Editing an antibody Fv against a head-tail adaptor protein

The starting design is an antibody Fv modelled against the strands and adjoining loops of a head-tail adaptor protein from Coriobacteriia. All structures and outcomes here are computed rather than measured, with each effect judged by comparing predicted interfaces.

Target: MRSSEYRDRFALVQTAYEVDEWGEQKPVESTVYEGYCKAVNLSGTEFWSAFEQKMESTMKFYCRWSRALEHLDTTKTKLVWRGREFDILSIDNIESRNFDCTIRAKAVE

Starting design: VH: EVQLVQSGAEVKKPGESLKISCKGSGYDSLLGDISWVRQMPGKGLEWMGFINFYDGFINYAPSFQGQVTISADKSISTAYLQWSSLKASDTAMYYCARNALKDKYWIIQSWGQGTLVTVSS VL: DIQMTQSPSSLSASVGDRVTITCRASQSINKLLAWYQQKPGKAPKLLIYAASTLQSGVPSRFSGSGSGTDFTLTISSLQPEDFATYYCQQYLGVIDTFGQGTKVEIK

Predicted complex (target, then binder):
């Protein structure tokens, strides 16, 4: 049940911390989810025209729901798409049906 | 480091079926995307399609849609390329290749050694 | 589909020569382009990704440039082991496309 419109790849990458030999924390990045999506720019109204120009780095990612998304700590997780990192703004499980979802994300500047 | 090992060379007759394999090993129990690439004798590389091991997502190049079947068995980290009825024009070297995340890009980083398929009457 | 056109289809060169190979996409692919080297009987080997980023272990005489639709692979001083066929490849989405290849031969 995968749409042929999912013509892009994305990953969710999480930063965790490990204690080194000196007792110091160091960041360790790991990919916690890889999937396929349809990526579209977030549309705005004319009221938000100037905001939309800055929000050109803000996108919606339509993808298949996965349980990996259900308890994701978005404060520690970046979305990676086409060589760019994004801060996750929201994850919608469309009508709580566990089929499709929408991830709204803003490019890291 | 992920290594891809393909099944051995095949000599077949037209009309026969064939299934060749690509087994992954290394750091990651999930192979990500495994692509198949055809190279006809003396010709360039042709991307045929891929399969994702995690969710079974498959995408074919238009010219290969309906001509071959791509599949996988994730329990043994193996991808397959399959013909129901071979033609002489299927004679080629077939590579599998792993498409994986590197520096925030999905690129083909690892290639199998190739499987030579010869179809002759 | 995005078509990738390489130029030239073949060239002859001597050890020490500077070699330039070009690749053109039928539409913009930003920097989502890779270069591969293939020697007879061997699988292709990744040289460059993201148009200009050198893969680990690849000699610095290889370089890539370009963005959008026009891309270039340059070998600054050709070595005996560089005689091979070179392919560009776009990876904008889930459908990949290779160029037709450029064979670099001994003059």
């Amino acid at each position: 049940m995968r749409s042929s419109e999912y013509r892009d790849r994305f990953a969710l990458v999480q930063t965790a911390y490990e204690v080194d030999e000196w007792g110091e924390q160091k960041p360790v990045e790991s990919t916690v989810y890889e999937g396929y999506c349809k990526a579209v720019n977030l549309s705005g109204t004319e009221f938000w025209s100037a905001f939309e120009q800055k929000m050109e780095s803000t996108m919606k990612f339509y993808c298949r729901w996965s349980r990996a998304l259900e308890h994701l700590d978005t404060t520690k997780t970046k979305l990676v798409w086409r060589g760019r990192e994004f801060d996750i703004l929201s994850i919608d499980n469309i009508e709580s049906r566990n089929f499709d979802c929408t991830i709204r994300a803003k490019a890291v500047e | 480091e992920v290594q891809l090992v393909q099944s051995g060379a095949e000599v077949k007759k037209p009309g026969e079926s064939l299934k060749i394999s690509c087994k992954g090993s290394g750091y990651d129990s999930l192979l990500g995307d495994i692509s198949w690439v055809r190279q006809m004798p003396g010709k360039g590389l042709e991307w045929m399609g891929f399969i994702n091991f995690y969710d079974g997502f498959i995408n074919y190049a238009p010219s290969f849609q309906g001509q071959v079947t791509i599949s996988a068995d994730k329990s043994i980290s193996t991808a397959y390329l399959q013909w129901s009825s071979l033609k002489a024009s299927d004679t080629a070297m077939y590579y599998c290749a792993r498409n994986a995340l590197k520096d925030k890009y999905w690129i083909i980083q690892s290639w199998g050694q190739g499987t030579l398929v010869t179809v002759s009457s | 589909d995005i078509q990738m056109t390489q130029s030239p289809s073949s060239l002859s060169a001597s050890v020490g020569d500077r070699v330039t190979i070009t690749c053109r996409a039928s539409q913009s692919i930003n920097k989502l382009l890779a270069w591969y080297q293939q020697k007879p009987g061997k699988a292709p080997k990744l040289l460059i990704y993201a148009a200009s980023t050198l893969q680990s272990g690849v000699p610095s005489r290889f370089s890539g440039s370009g963005s959008g639709t026009d891309f270039t692979l340059t070998i600054s001083s050709l070595q005996p082991e560089d005689f091979a066929t070179y392919y560009c490849q776009q990876y904008l989405g889930v459908i990949d496309t290779f160029g037709q290849g450029t064979k670099v031969e001994i003059k």

Numbering is sequential along each chain, and binder residues are marked VH or VL. VH Asp33, Phe50, Asn52 and Phe57 gather around target Tyr36. In CDR-H3, VH Lys104 and Tyr105 meet the target around Gly83, while VH Trp106 lies along target Arg9 to Ala11. VL Leu32 and Leu92 rest against target Arg82, and VL Val94 pairs its backbone with that of target Arg7. Each round edits the parent sequence, meaning the best design so far.

1. What happens if we change VH Lys104 to Glu? The design ranks far worse. Lysine lies against target Val80, makes a backbone hydrogen bond with Gly83 and forms a salt bridge with Glu85, whereas the variant cannot be placed reliably. Facing one carboxylate with another probably turns attraction into repulsion.

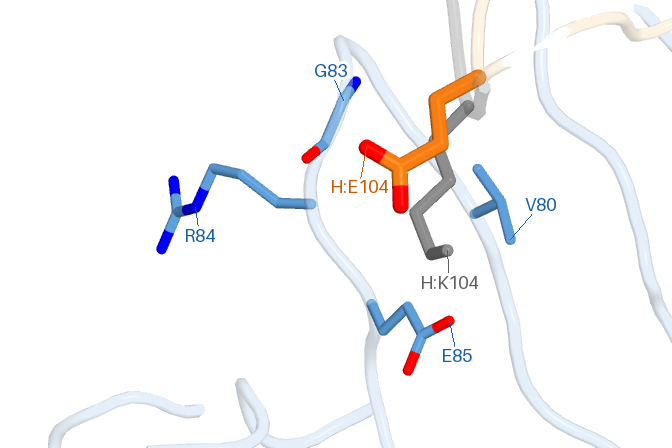
VH Lys104 to Glu beside target Val80, Gly83 and Glu85, with the old side chain gray, the new one orange and target residues blue. These views use one predicted model apiece and draw its polar contacts as dashes; the discussion ignores those that don't recur across predictions.

2. How about adding a hydroxyl in CDR-H2, with VH Phe50 to Tyr? Computed binding goes down. Phenylalanine sits against target Tyr36, and with tyrosine no dependable complex emerges. The hydroxyl may lack room or a hydrogen-bonding partner.

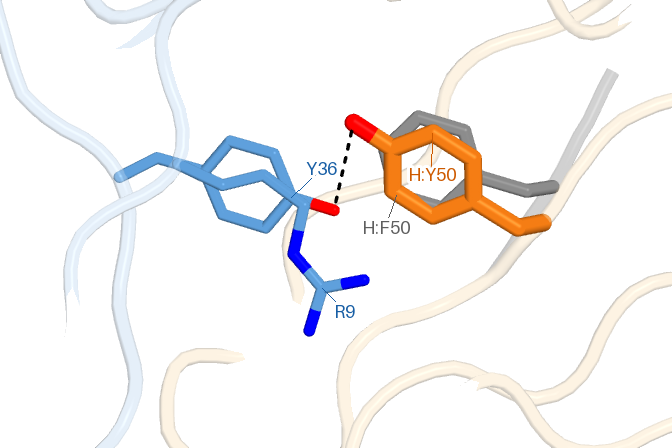
VH Phe50 to Tyr near target Arg9 and Tyr36.

3. What do you expect from VH Phe57 to Ile together with VH Tyr105 to Ala? The pair ranks lower. The original rings contact target Tyr36 and the target's Arg82–Gly83 loop respectively, and the variant's placement is uncertain. Lost aromatic packing is a plausible cause, but this round cannot separate the edits.

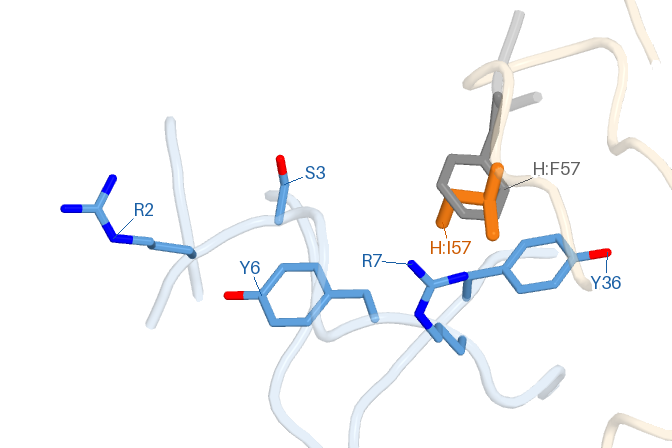
VH Phe57 to Ile among target Ser3, Tyr6 and Tyr36.

4. Suppose VH Phe57 to Ile comes with VH Lys104 to Arg instead? The combination is predicted to be tolerated, ranking about level, and the parent sequence stays. Isoleucine still meets target Tyr36, while arginine keeps lysine's contacts and adds a salt bridge to target Glu29. This casts suspicion on the alanine in round 3, although the present edits could be offsetting each other.

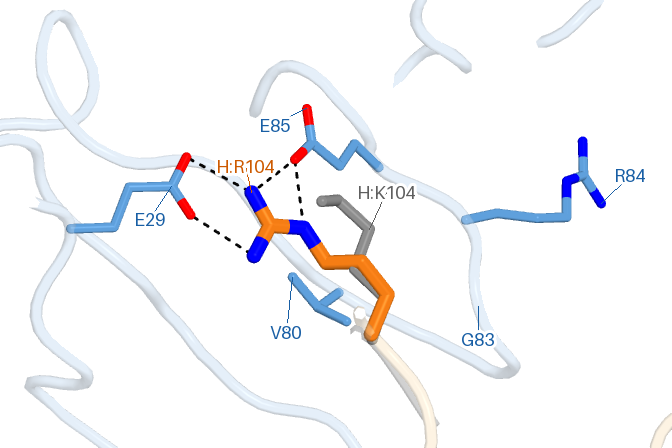
VH Lys104 to Arg with target Glu29, Val80, Gly83 and Glu85.

5. How does VH Leu101 to Trp fare in CDR-H3? It is predicted to be severely damaging. Leucine only grazes target Ala11, Val13, Thr31 and Val80, and tryptophan leaves the Fv without a convincing position. Light contact need not mean spare room, and the indole is probably too bulky.

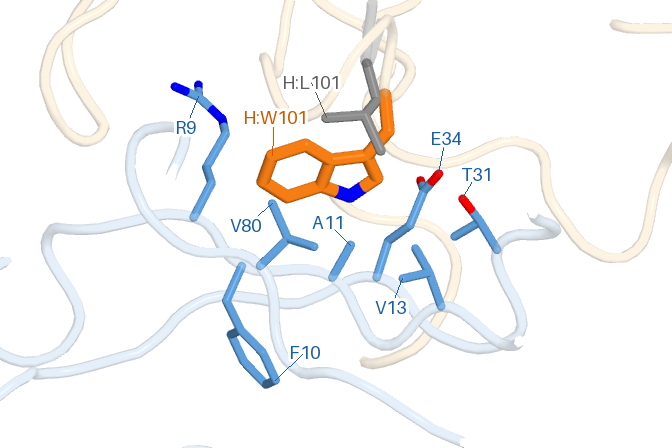
VH Leu101 to Trp facing target Ala11, Val13, Thr31 and Val80.

6. What would VH Lys104 to Tyr do? It ranks better and enters the parent sequence. The salt bridge gives way to hydrogen bonds with target Glu29, Lys78 and Glu85, while the packing and the backbone bond to target Gly83 survive. VL Val94 also gains contact with target Arg9. A hydroxyl that both donates and accepts seems well suited to this patch of mixed charge.

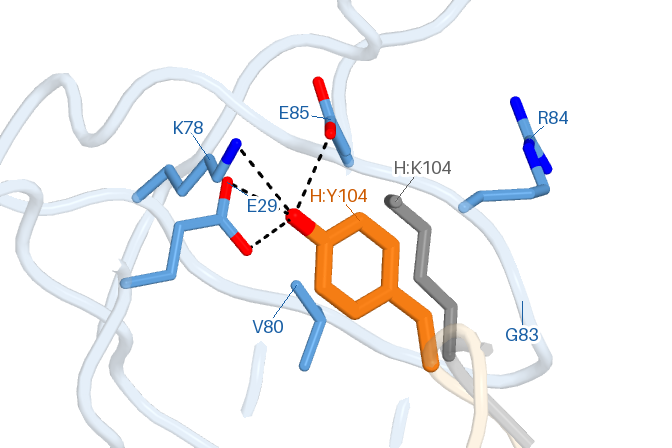
VH Lys104 to Tyr among target Glu29, Lys78, Val80 and Glu85.

7. And if we change VH Asp33 to Lys in CDR-H1? Computed binding goes down sharply. Aspartate forms a salt bridge with target Arg9 and a hydrogen bond with Tyr36; lysine yields no trustworthy arrangement. It presumably repels the arginine, and it cannot accept that hydrogen bond.

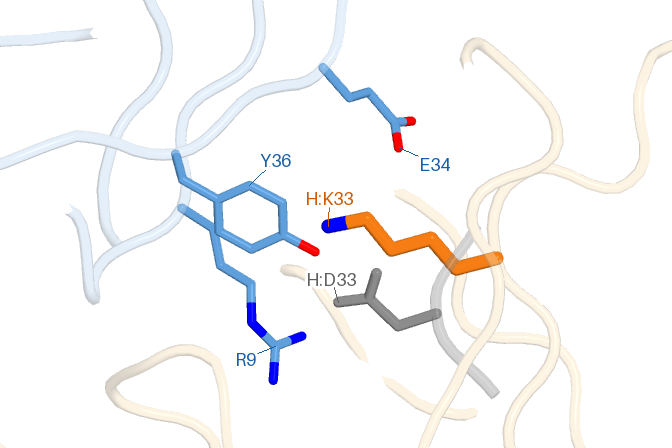
VH Asp33 to Lys beside target Arg9, Glu34 and Tyr36.

8. Where does VH Trp106 to Phe land? It ranks higher and is carried forward. Phenylalanine keeps the packing along target Arg9, Phe10 and Ala11, and rests against Glu34, to which tryptophan donates a hydrogen bond. VH Asn52 now bonds to the backbone of target Glu34 and VH Tyr54 reaches target Val32 and Glu34, though VL Val94 leaves target Arg9. The smaller ring may let CDR-H2 settle closer.

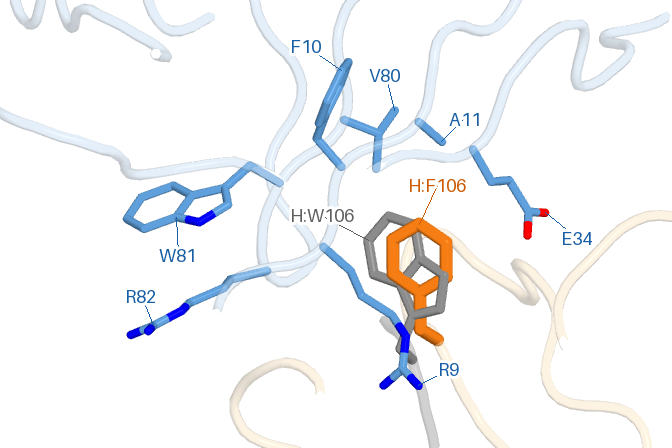
VH Trp106 to Phe along target Arg9, Phe10, Ala11 and Glu34.

9. What follows from VH Asn52 to Asp plus VH Leu101 to His? Together they are computed to be strongly unfavorable. In the parent sequence, asparagine hydrogen-bonds to target Tyr36 and the Glu34 backbone, while leucine touches target Ala11 and bonds to Glu34 through its own backbone. The variant has no reliable placement. An acid near target Glu34 or a polar ring on a largely nonpolar patch could be responsible.

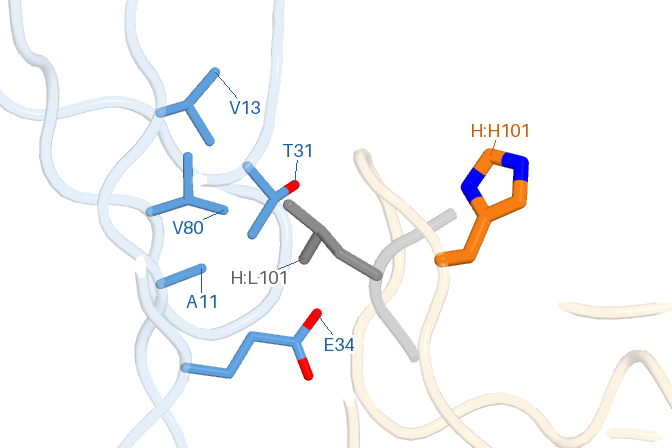
VH Leu101 to His, laid onto the earlier design's pose, near target Ala11, Glu34 and Val80.

10. What about VH Leu101 to Phe alone? It ranks worse. The ring keeps leucine's contacts and spreads onto target Val13, Thr31 and Val80. VH Phe57 and VL Val94 gain contacts too, but VH Asn52 and Tyr54 lose those acquired in round 8. Extra bulk may shift the Fv, so more local contact need not improve the whole interface.

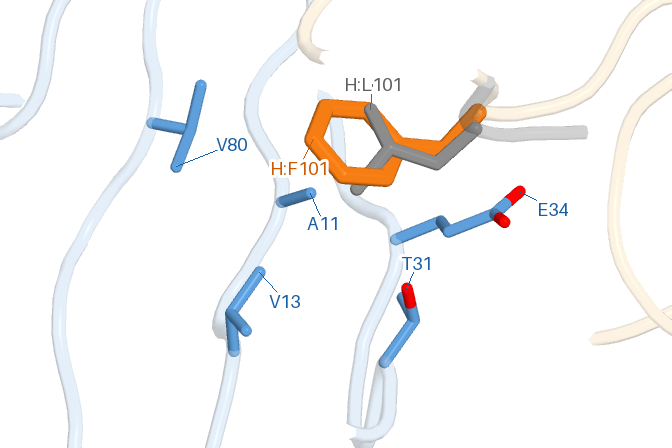
VH Leu101 to Phe against target Ala11, Val13, Thr31 and Val80.

11. How would you judge VH Asn99 to Arg in CDR-H3? It is predicted to be advantageous and joins the parent sequence. Asparagine only brushes target Arg9 and Glu34, and arginine puts a like charge near Arg9, which does not explain the gain. The benefit may be indirect: VH Leu31 now meets target Thr31 and Glu34, and the VH Gly32 backbone bonds to that glutamate, while the CDR-H2 contacts from round 8 disappear.

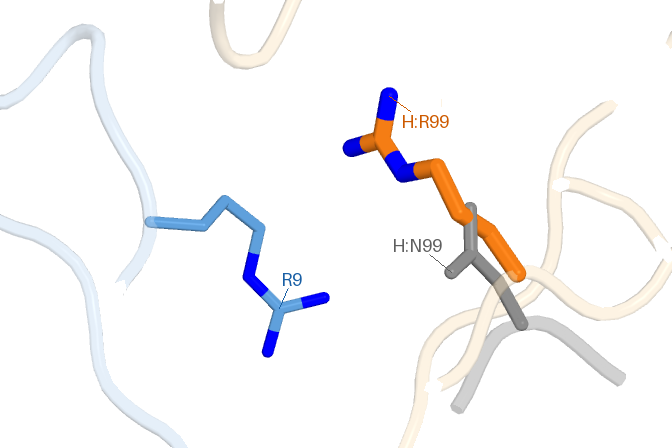
VH Asn99 to Arg next to target Arg9.

12. What comes of VH Tyr105 to Asp? The design ranks far lower. Tyrosine lies against target Arg82 and Gly83, whereas aspartate scarcely reaches Gly83 and forms no salt bridge with Arg82. The contact exchange of round 11 also reverses. This target loop appears to favor a broad ring over a short side chain, even an oppositely charged one.

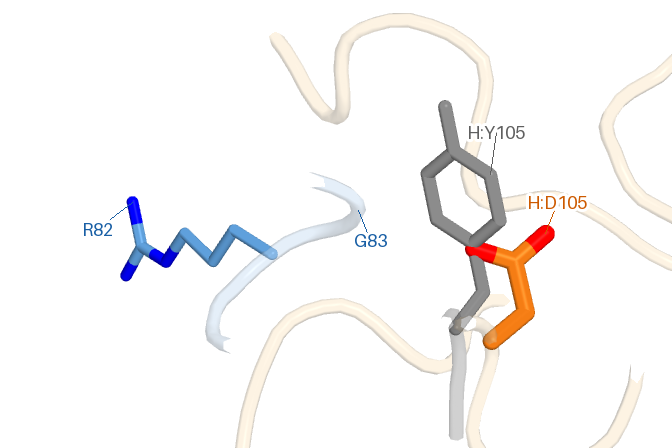
VH Tyr105 to Asp beside target Arg82 and Gly83.

13. What if the edit is VH Leu101 to Val? It is computed to be unfavorable. Valine keeps target Ala11, adds Thr31 and a backbone bond to Glu34, but loses Val80. The VH Leu31 and Gly32 contacts go as VH Tyr54 and Asp55 gain others. Since larger residues also rank lower, leucine's size and shape seem the closest fit among those tried.

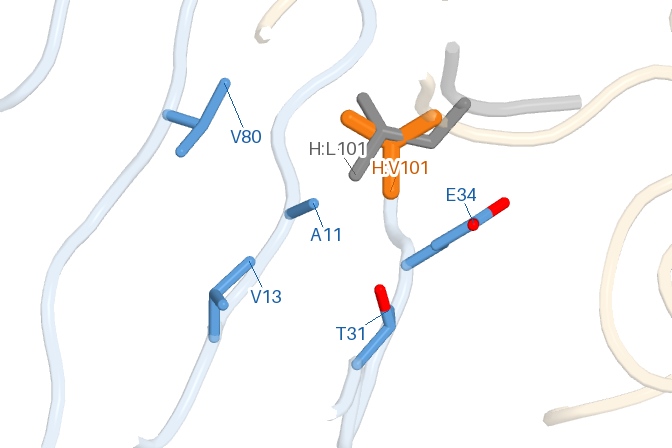
VH Leu101 to Val near target Ala11, Thr31, Glu34 and Val80.

14. Over in CDR-L3, what does VL Leu92 to Glu bring? Computed binding goes down. Glutamate still lies against target Arg82 and gains a salt bridge with it, but the backbone hydrogen bond is lost. The VH Leu31 and Gly32 contacts again yield to ones from VH Tyr54 and Asp55. The ion pair may not repay those losses and the cost of stripping water from a charge.

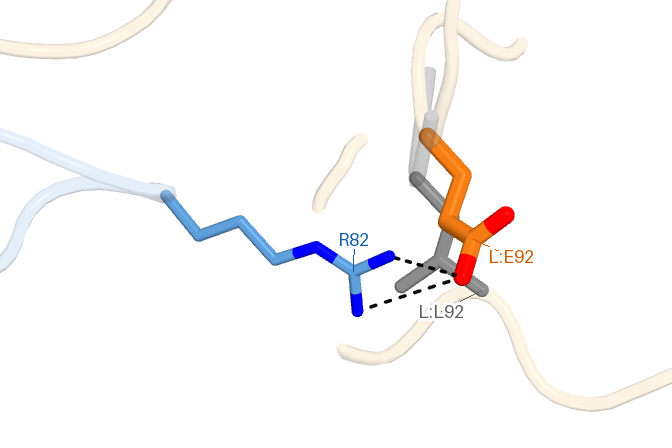
VL Leu92 to Glu beside target Arg82.

15. How do VH Phe53 to Pro and VH Asp55 to Glu fare together? They rank better, and both are kept. Neither residue at VH position 53 holds a steady target contact. Aspartate only skims target Tyr33 and Tyr36, while the longer glutamate settles against Tyr36. VH Leu31, Gly32 and Tyr54 lose contacts with target Thr31, Glu34 and Tyr33 respectively. Added reach or a stiffer loop could help, but neither edit can take the credit alone.

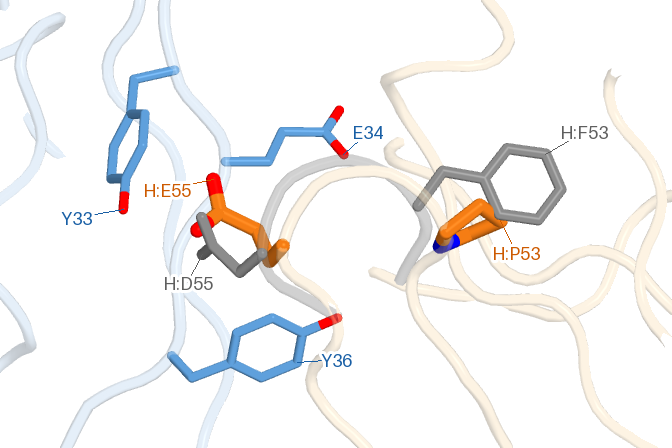
VH Asp55 to Glu and VH Phe53 to Pro, with target Tyr33, Glu34 and Tyr36.

The best design overall thus carries Pro53, Glu55, Arg99, Tyr104 and Phe106, all in VH. It ranks far better than the start, and its interface is predicted with moderate confidence.

Final design: VH: EVQLVQSGAEVKKPGESLKISCKGSGYDSLLGDISWVRQMPGKGLEWMGFINPYEGFINYAPSFQGQVTISADKSISTAYLQWSSLKASDTAMYYCARRALKDYYFIIQSWGQGTLVTVSS VL: DIQMTQSPSSLSASVGDRVTITCRASQSINKLLAWYQQKPGKAPKLLIYAASTLQSGVPSRFSGSGSGTDFTLTISSLQPEDFATYYCQQYLGVIDTFGQGTKVEIK

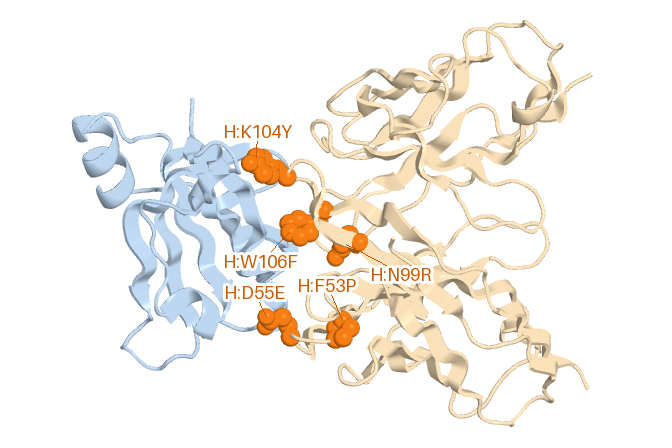
The whole final complex, with the target pale blue, the binder pale orange and side chains that differ from the start as orange spheres.

So what does this target want from a binder? The predictions favor an acid at VH 33 facing target Arg9, with VH Phe50, Asn52 and a hydrophobic VH 57 around target Tyr36. In CDR-H3 they favor VH Leu101 between target Ala11 and Val80, VH Tyr104 among target Glu29, Lys78 and Glu85, VH Tyr105 on the target's Arg82 loop, and the compact ring of VH Phe106 along the target's Arg9 strand. VL Leu92 and Val94 supply packing and backbone hydrogen bonds. VH Arg99 and the VH Pro53–Glu55 pair are favored for less clear reasons. The predictions argue against lysine at VH 33, a hydroxyl at VH 50, larger or smaller residues at VH 101, and acids at VH 104, VH 105 or VL 92.